The most distinctive residue of this site is a tryptophan in a loop, a broad aromatic surface that a binder can cover. It belongs to a haemolysin-type calcium binding-related domain-containing protein from Paracoccus sphaerophysae, and the binder is a nanobody. The structures and the outcomes below are all computed; no experiment has tested any of them.

Target sequence: MSGGYGRDQFIFDGGRDMIRDFDAAQCELIRINVDGFDSYDDVMAVATQQGDDAVFTLGQWKVLTLDNVKLSELSADHFFFA

Starting nanobody: QVQLQESGGGLVQAGGSLRLSCAASGNTDNIEVMGWYRQAPGKEREFVASIFIDGATNYADSVKGRFTISRDNAKNTVYLQMNSLKPEDTAVYYCAVLDFGPNPYSPVKRYWGQGTQVTVSS

The two are predicted to dock like this:
Amino acid sequence: MSGGYGRDQFIFDGGRDMIRDFDAAQCELIRINVDGFDSYDDVMAVATQQGDDAVFTLGQWKVLTLDNVKLSELSADHFFFA
Amino acid sequence: QVQLQESGGGLVQAGGSLRLSCAASGNTDNIEVMGWYRQAPGKEREFVASIFIDGATNYADSVKGRFTISRDNAKNTVYLQMNSLKPEDTAVYYCAVLDFGPNPYSPVKRYWGQGTQVTVSS
């Protein structure tokens, strides 16, 4: 776990999920477990800023929302791929 | 399957503009996302910009304010308007599309173009 040992790790493998307490400044991690998304660049291609929320659309029924997170706050260090 | 054909690359002086185009053909019914990546010599391929079928976009920080992505859904074509070009923008630019499939659980498939060279001279 980079940057913030003991910080939250969130796992996304499908469905429509919202993370309400993701803290980019605490270097929290999102584990992406979705076929076809193996790198940060893959995830950036489906990332949009929807108002105050960062939304990642990894498939029709595979949508992850980070509540009150700006895409500009995120980097490759926030994502883990498995 | 989906075939992609890029065009519009070339040599341009710093400060200049280019417009890239990428036309998708074949089984295009479920292309949700179209976008551009680039790879400079000796570097890894990096994300540049993307656009959803509904018009939502994302840009890499290094190109925000200078590049504009757009798409024509009727022609299955994505465009990248590249303004205020810098030598650092020199790369092979690749079109990519994401096919979300006909079903909610379909795995996403990514298709790549062959690449088009953009060279920005100082």

Numbering is sequential along each chain, not an antibody scheme. The tryptophan is target W61. In the starting model, binder P104 and Y105, both in CDR3, pack on it. Beside them, F100 lies on target T57, G59 and Q60, while the backbones of G101 and N103 hydrogen-bond to Q60. Further along CDR3, V108 packs on target F37, and R110 forms a salt bridge with target D42 and a side-chain hydrogen bond to the backbone of G36. CDR2 covers another part of the site: F52 packs on target V46, T48 and T57, A56 packs on T48, and S50 and N58 hydrogen-bond through their side chains to the backbones of A45 and M44. Framework residues Y37 and F47 add contacts around target D41.

Each variant is compared with the working design, at first the starting nanobody, and takes its place only if it is predicted to bind better.

**Variant 1: F100L and V108T**

Together, F100L and V108T are predicted to weaken binding. Both sit in CDR3. L100 keeps G59 and Q60 but loses T57, and T108 exchanges packing on F37 for a side-chain hydrogen bond to the backbone of L58. Binder L98 picks up F37, while Y105 comes away from W61. A likely reason is lost nonpolar and aromatic contact, though the pair cannot be separated.

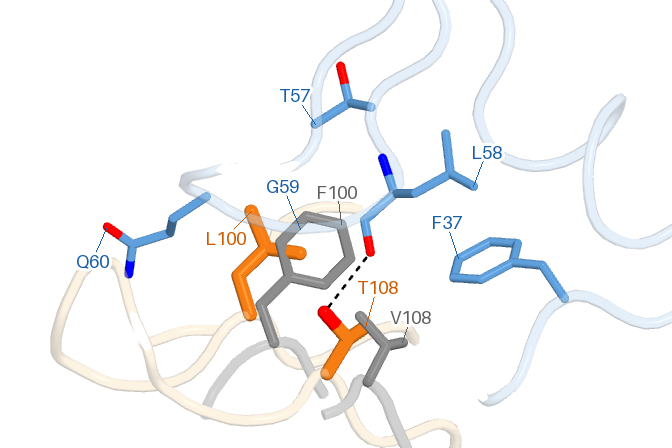
F100L and V108T, with the old side chains in gray, the new ones in orange and target residues F37, T57, L58, G59 and Q60 in blue. Throughout, dashed lines are the polar contacts of just the one model drawn; the description keeps to bonds found in a majority of the models.

**Variant 2: N58Y and V108F**

With N58Y in CDR2 and V108F in CDR3, predicted binding is much weaker. N58 had bonded to the backbone of M44 and packed on A47; V108 had packed on F37. The model no longer places the binder reliably, so no new contacts can be read. Both replacements are much larger than the originals, and crowding may be the problem at either position.

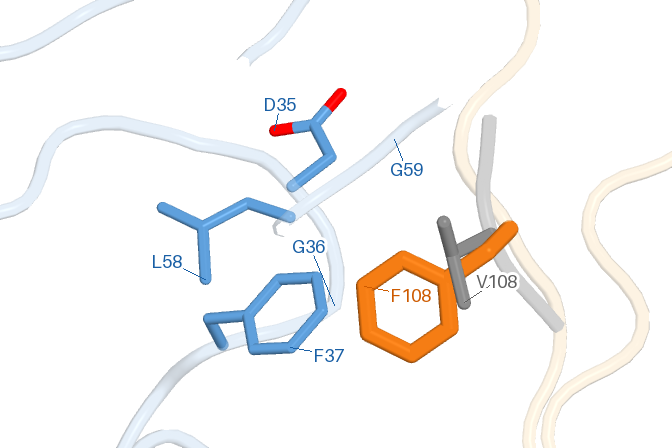
V108F laid onto the earlier design's pose, near target residues D35, G36, F37, L58 and G59.

**Variant 3: F100G and N103R**

The modelled interface deteriorates sharply when F100G and N103R are combined. F100G removes the aromatic side chain that covered T57, G59 and Q60. N103R alters a residue whose backbone, rather than side chain, bonded to Q60. The predicted placement becomes unreliable, plausibly in part because glycine offers no side chain to pack, but the share of each replacement is unknown.

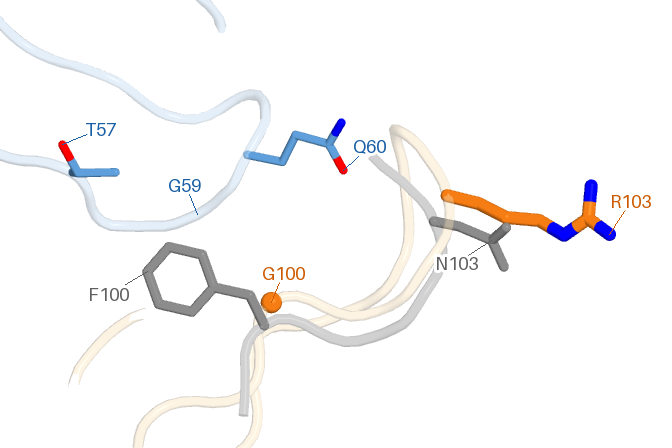
F100G and N103R, near target residues T57, G59 and Q60.

**Variant 4: F52D and Y105G**

F52D and Y105G are jointly predicted to bind far worse. F52, in CDR2, had packed on V46, T48 and T57, and Y105, in CDR3, on W61. The variant has no dependable pose. One replacement puts a negative charge where an aromatic ring lay against V46, and the other strips a side chain from W61; both changes probably cost nonpolar contact.

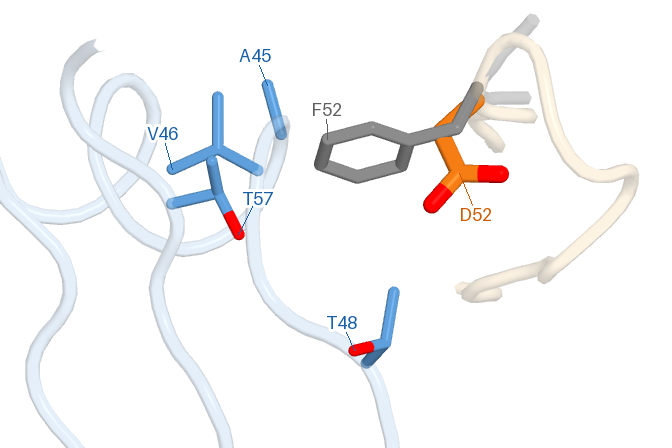
F52D, near target residues A45, V46, T48 and T57.

**Variant 5: N30S and S106A**

For N30S and S106A, predicted binding is essentially unchanged, and the working design is kept. N30, in CDR1, has no lasting contact with the target, and neither does its serine replacement. S106, in CDR3, starts without one too; A106 only grazes target K62. Small changes at the margin of the interface would be expected to matter little.

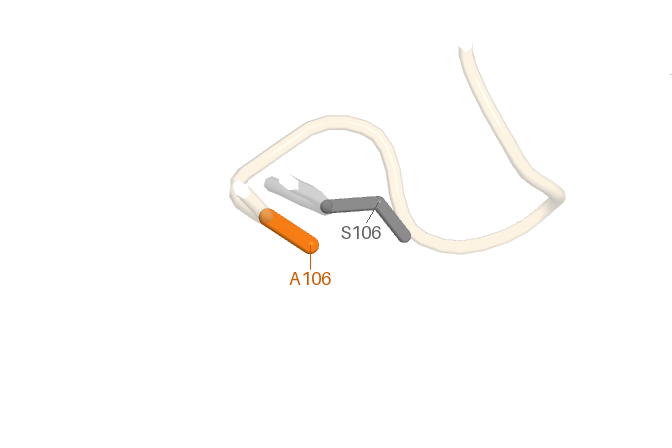
S106A, with no target residue close enough to be drawn.

**Variant 6: F52S and P102Y**

Predicted binding is much weaker with F52S and P102Y. In the working design, F52 packs on V46, T48 and T57, whereas P102, in CDR3, makes only slight contact with Q60. The model again fails to settle on a trustworthy pose. Serine is small and polar, so it probably cannot replace the phenylalanine's packing; what P102Y contributes remains unclear.

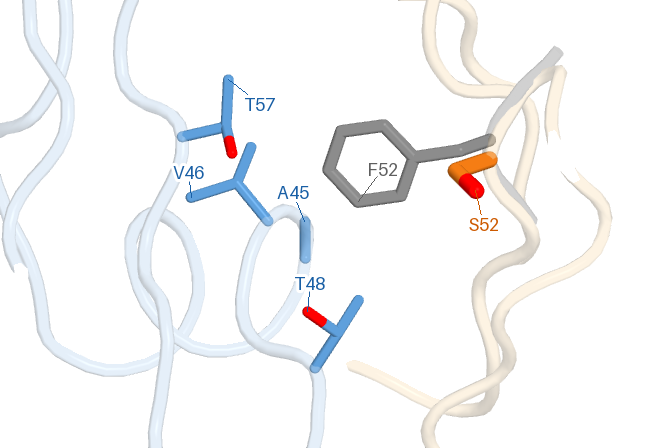
F52S, near target residues A45, V46, T48 and T57.

**Variant 7: G101D and V108M**

The pair G101D and V108M is predicted to weaken binding. M108 packs on F37, as V108 did, and adds G36. D101, however, loses the backbone hydrogen bond to Q60. Elsewhere, F100 gains L58 and P102 gains a backbone bond to W61, but Y105 leaves W61 and R110 no longer packs on D42. The added charged side chain at 101 may disturb the loop.

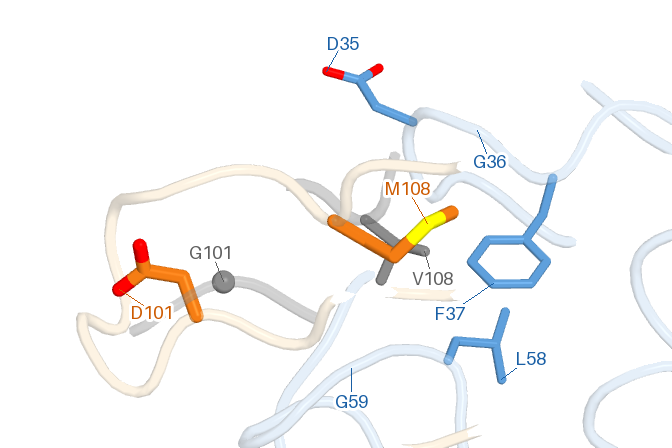
V108M and G101D, near target residues D35, G36, F37, L58 and G59.

**Variant 8: F52M and G101D**

The modelled interface deteriorates with F52M and G101D. M52 still packs on T57 but gives up V46 and T48, and D101 keeps only a marginal contact with Q60 in place of its backbone bond. F100 also loses Q60, and Y105 loses W61. Methionine is nonpolar but lacks an aromatic ring, which may explain part of the lost coverage in CDR2.

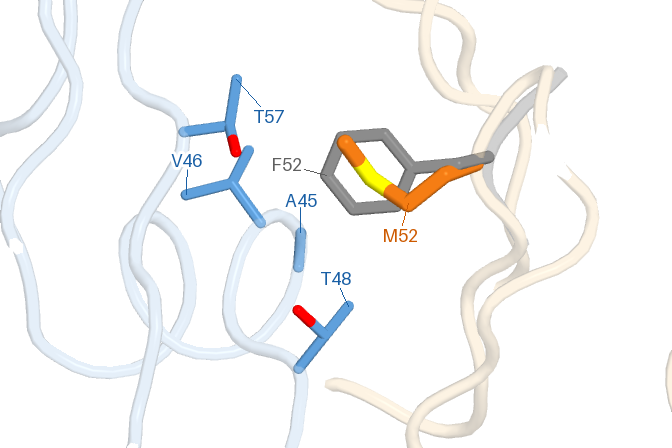
F52M in the pairing with G101D, near target residues A45, V46, T48 and T57.

**Variant 9: F52M and Y105N**

Pairing F52M with Y105N is predicted to weaken binding. M52 once more holds T57 alone, without V46 or T48. N105 only skims W61, where Y105 had packed. Asparagine is small and polar, so it is probably a poor partner for the tryptophan's ring, but the outcome belongs to both replacements.

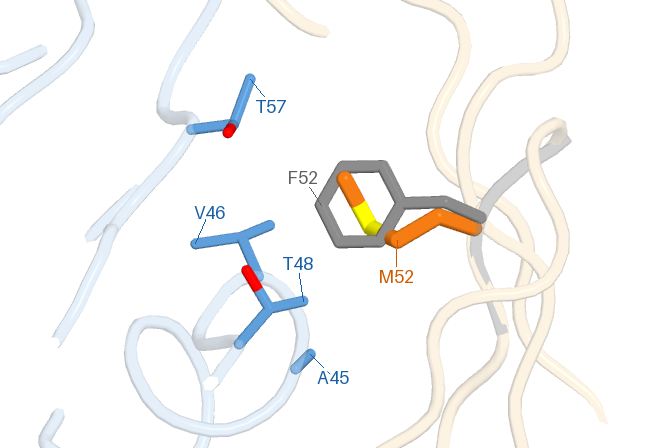
F52M in the pairing with Y105N, near target residues A45, V46, T48 and T57.

**Variant 10: P104L and R110Y**

Predicted binding is weaker with P104L and R110Y. L104 still packs on W61 and gains a backbone-to-backbone hydrogen bond with it. Y110, by contrast, touches G36, F37 and D42 only lightly, and both the salt bridge with D42 and the bond to G36 are gone. Tyrosine has no positive charge to offer the aspartate, a plausible source of the loss.

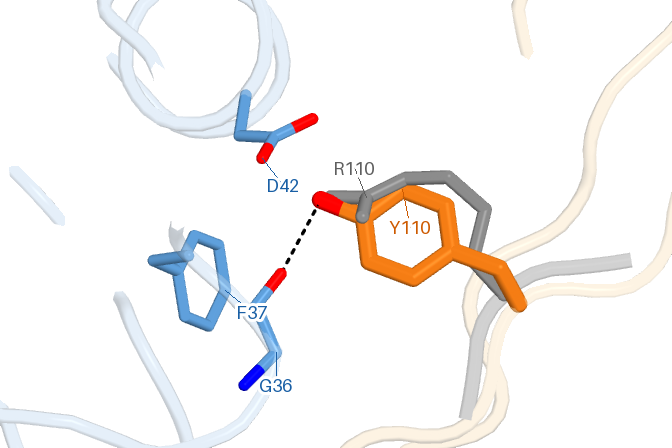
R110Y, near target residues G36, F37 and D42.

**Variant 11: F100L and G101E**

F100L and G101E, neighbours in CDR3, are together predicted to bind far worse. The originals supplied packing on T57, G59 and Q60 and a backbone bond to Q60. No reliable pose emerges for the variant. Glutamate brings both bulk and negative charge to a position that held no side chain, which may be hard to accommodate; the effect of F100L is not isolated.

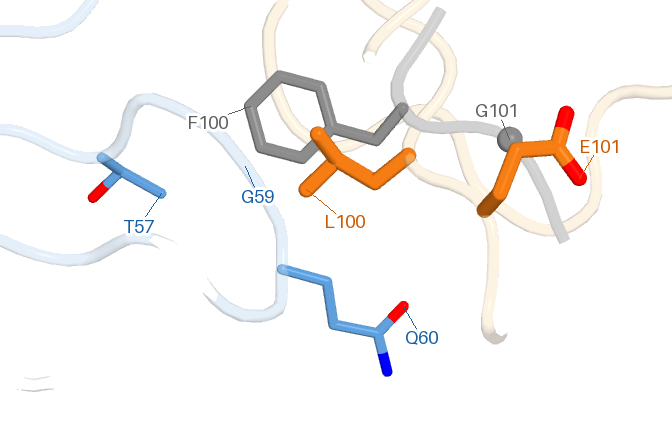
F100L and G101E, near target residues T57, G59 and Q60.

**Variant 12: N103Y and V108T**

N103Y and V108T are together predicted to strengthen binding, and the variant becomes the working design. Y103 preserves the backbone bond to Q60. T108 keeps packing on F37 and adds a side-chain hydrogen bond to the backbone of L58. F100 also gains L58, although R110 no longer packs on D42. Threonine can combine nonpolar and polar contact, which probably helps here. The same T108 appeared in the weaker pairing with F100L, so its benefit may depend on its surroundings.

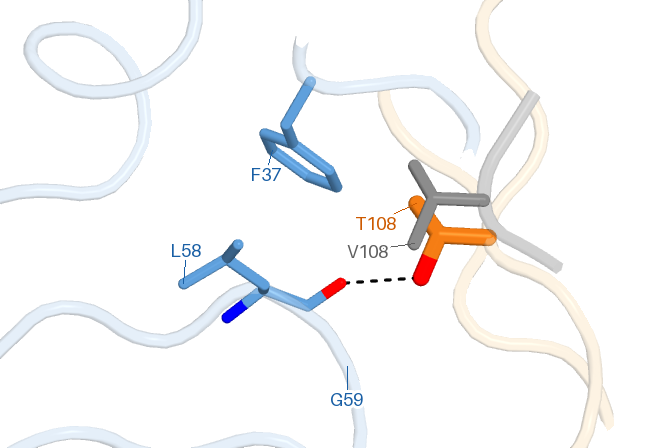
V108T, near target residues F37, L58 and G59.

**Variant 13: F100L and Y103S**

Measured against the new working design, F100L with Y103S makes predicted binding much weaker. L100 retains G59 and Q60 but loses T57 and L58. S103 gives up its backbone bond to Q60, and P104 loses its backbone-to-backbone bond with W61. Leucine's lack of an aromatic ring may reduce the packing, but the loss cannot be assigned to one replacement.

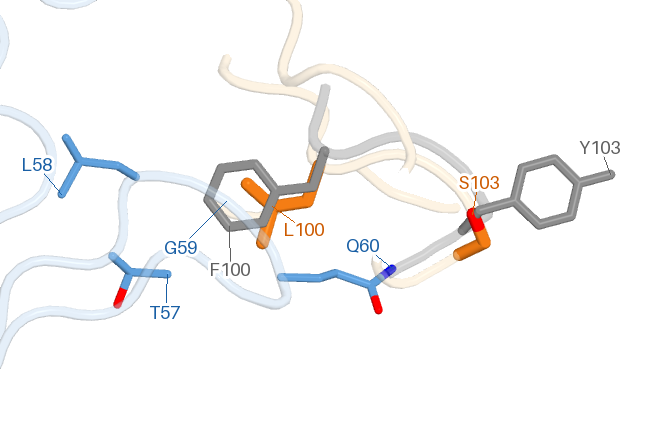
F100L and Y103S, near target residues T57, L58, G59 and Q60.

**Variant 14: P104R and S106R**

The modelled interface deteriorates when P104R and S106R are introduced. R104 packs on W61 but lacks the backbone bond that P104 made there. R106 lies at the edge of K62, as S106 did. R110 regains packing on D42, yet G101 and Y103 both lose their backbone bonds to Q60. Extra positive charge near the target's lysine may be unfavourable.

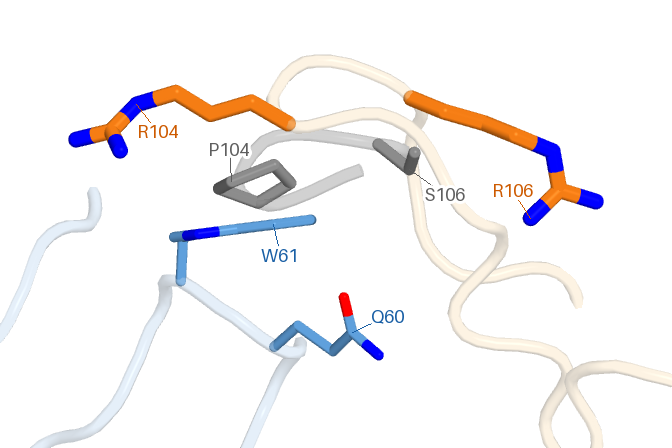
P104R and S106R, near target residues Q60 and W61.

**Variant 15: Y103S and T108N**

Y103S and T108N are predicted to weaken binding greatly. N108 bonds through its side chain to the backbones of D35 and L58 and packs on D35, but it leaves F37. S103 loses Q60 and only brushes W61. N58 gains a bond to the backbone of A47, while A56 loses T48 and P104 its bond with W61. Asparagine's greater polarity may suit F37 poorly.

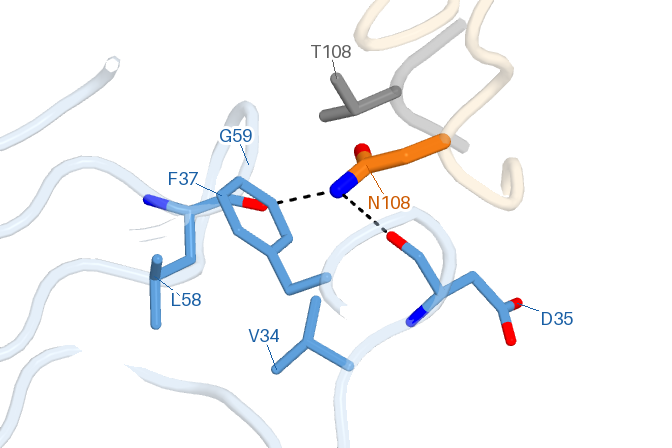
T108N, near target residues V34, D35, F37, L58 and G59.

**Variant 16: F100S and Y105I**

With F100S and Y105I, predicted binding is far weaker. F100 had packed on T57, L58, G59 and Q60, and Y105 on W61. The variant yields no pose that can be relied on. Serine is too small and polar to restore the phenylalanine's packing, a likely contributor, while the effect of isoleucine opposite W61 remains unresolved.

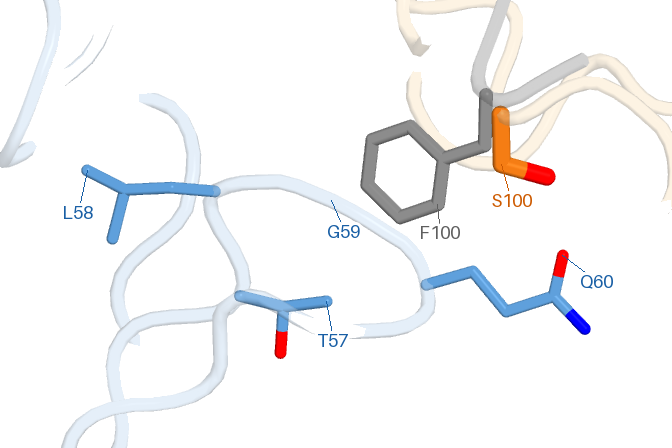
F100S, near target residues T57, L58, G59 and Q60.

**Variant 17: P107R and R110K**

Combining P107R with R110K is predicted to weaken binding. R107 forms a new salt bridge with D35, where P107 had merely grazed K62. K110 keeps the salt bridge with D42 but loses the side-chain bond to the backbone of G36, and Y103 loses its backbone bond to Q60. The added charge pairing evidently does not offset the other changes in the model.

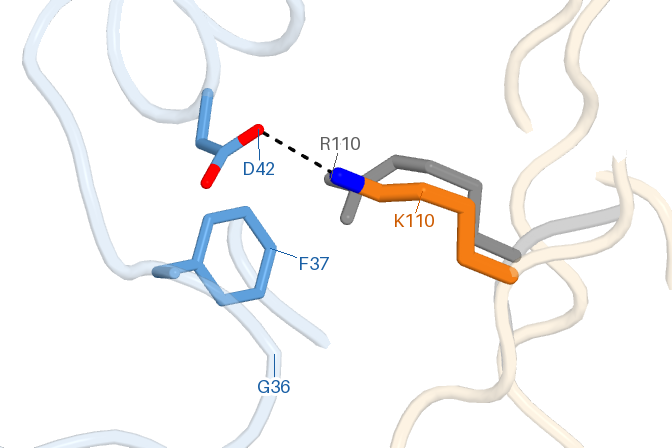
R110K, near target residues G36, F37 and D42.

**Variant 18: L98M and R110Q**

L98M and R110Q, both in CDR3, are predicted to bind worse. M98 packs on F37 and V46, which L98 had only grazed. Q110 is left with slight contact to D42, without the salt bridge or the bond to G36. Glutamine is uncharged, so the loss of charge pairing probably outweighs the extra packing.

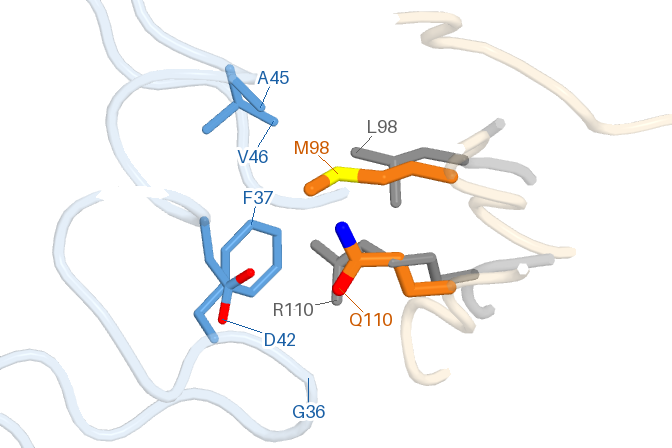
L98M and R110Q, near target residues G36, F37, D42, A45 and V46.

**Variant 19: T57Y and Y105M**

Predicted binding is stronger with T57Y and Y105M, and this variant becomes the working design. Binder Y57, in CDR2, adds slight contact with T48 to the slight contact with A47 that T57 already had. M105 packs on W61, as Y105 did. Methionine's nonpolar side chain can plausibly suit the tryptophan, but contacts this similar do not account for the gain.

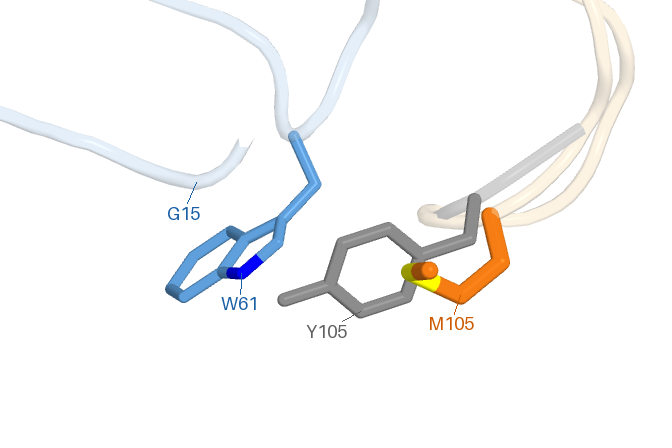
Y105M, near target residues G15 and W61.

**The best design**

The last working design is the best overall, and is predicted to bind better than the starting nanobody. It carries T57Y, N103Y, Y105M and V108T.

Final nanobody: QVQLQESGGGLVQAGGSLRLSCAASGNTDNIEVMGWYRQAPGKEREFVASIFIDGAYNYADSVKGRFTISRDNAKNTVYLQMNSLKPEDTAVYYCAVLDFGPYPMSPTKRYWGQGTQVTVSS

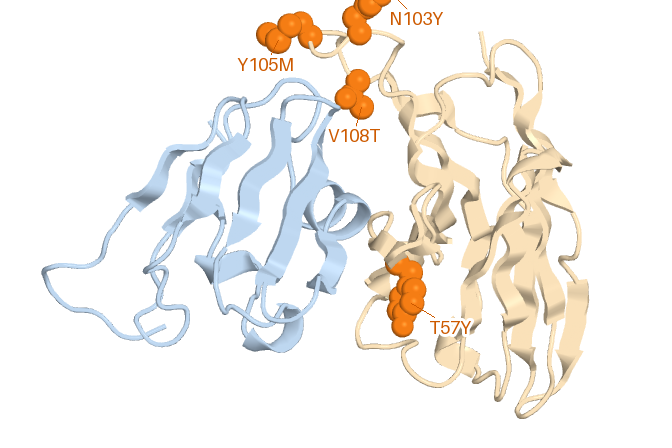
The whole final complex, with the target pale blue, the binder pale orange and the side chains that differ from the start shown as orange spheres.

**What this target wants from a binder**

The predictions favor aromatic side chains at binder positions 52 and 100. F52 covers V46, T48 and T57, and F100 covers T57, L58, G59 and Q60. Every variant that replaces either one is predicted to bind worse, including those with nonpolar methionine or leucine, though always alongside a second replacement.

Against W61, the predictions favor a side chain at 105 that can pack, with methionine in the best design. Glycine, asparagine and isoleucine all appear in weaker variants, but never alone. Proline at 104 is also the safer choice, since leucine and arginine occur only in weaker pairs.

Glycine at 101 is favored for its backbone bond to Q60; aspartate and glutamate there accompany predicted losses. Tyrosine at 103 keeps a similar backbone bond, whereas serine loses it in both variants that carry it.

At 108, threonine can serve both F37 and the backbone of L58, but only one of its two pairings with another replacement improves the prediction. Phenylalanine, methionine and asparagine appear only in weaker ones. Arginine at 110 answers D42 with charge and G36 with a hydrogen bond. Lysine keeps only the charge, tyrosine and glutamine keep neither, and all three accompany weaker predicted binding.

In short, the predictions favor keeping the aromatic packing, the backbone bonds to Q60 and the arginine facing D42, and avoiding small or charged replacements at 52 and 100 and acidic ones at 101. Because the replacements came in pairs, these are preferences to test one at a time, not settled rules.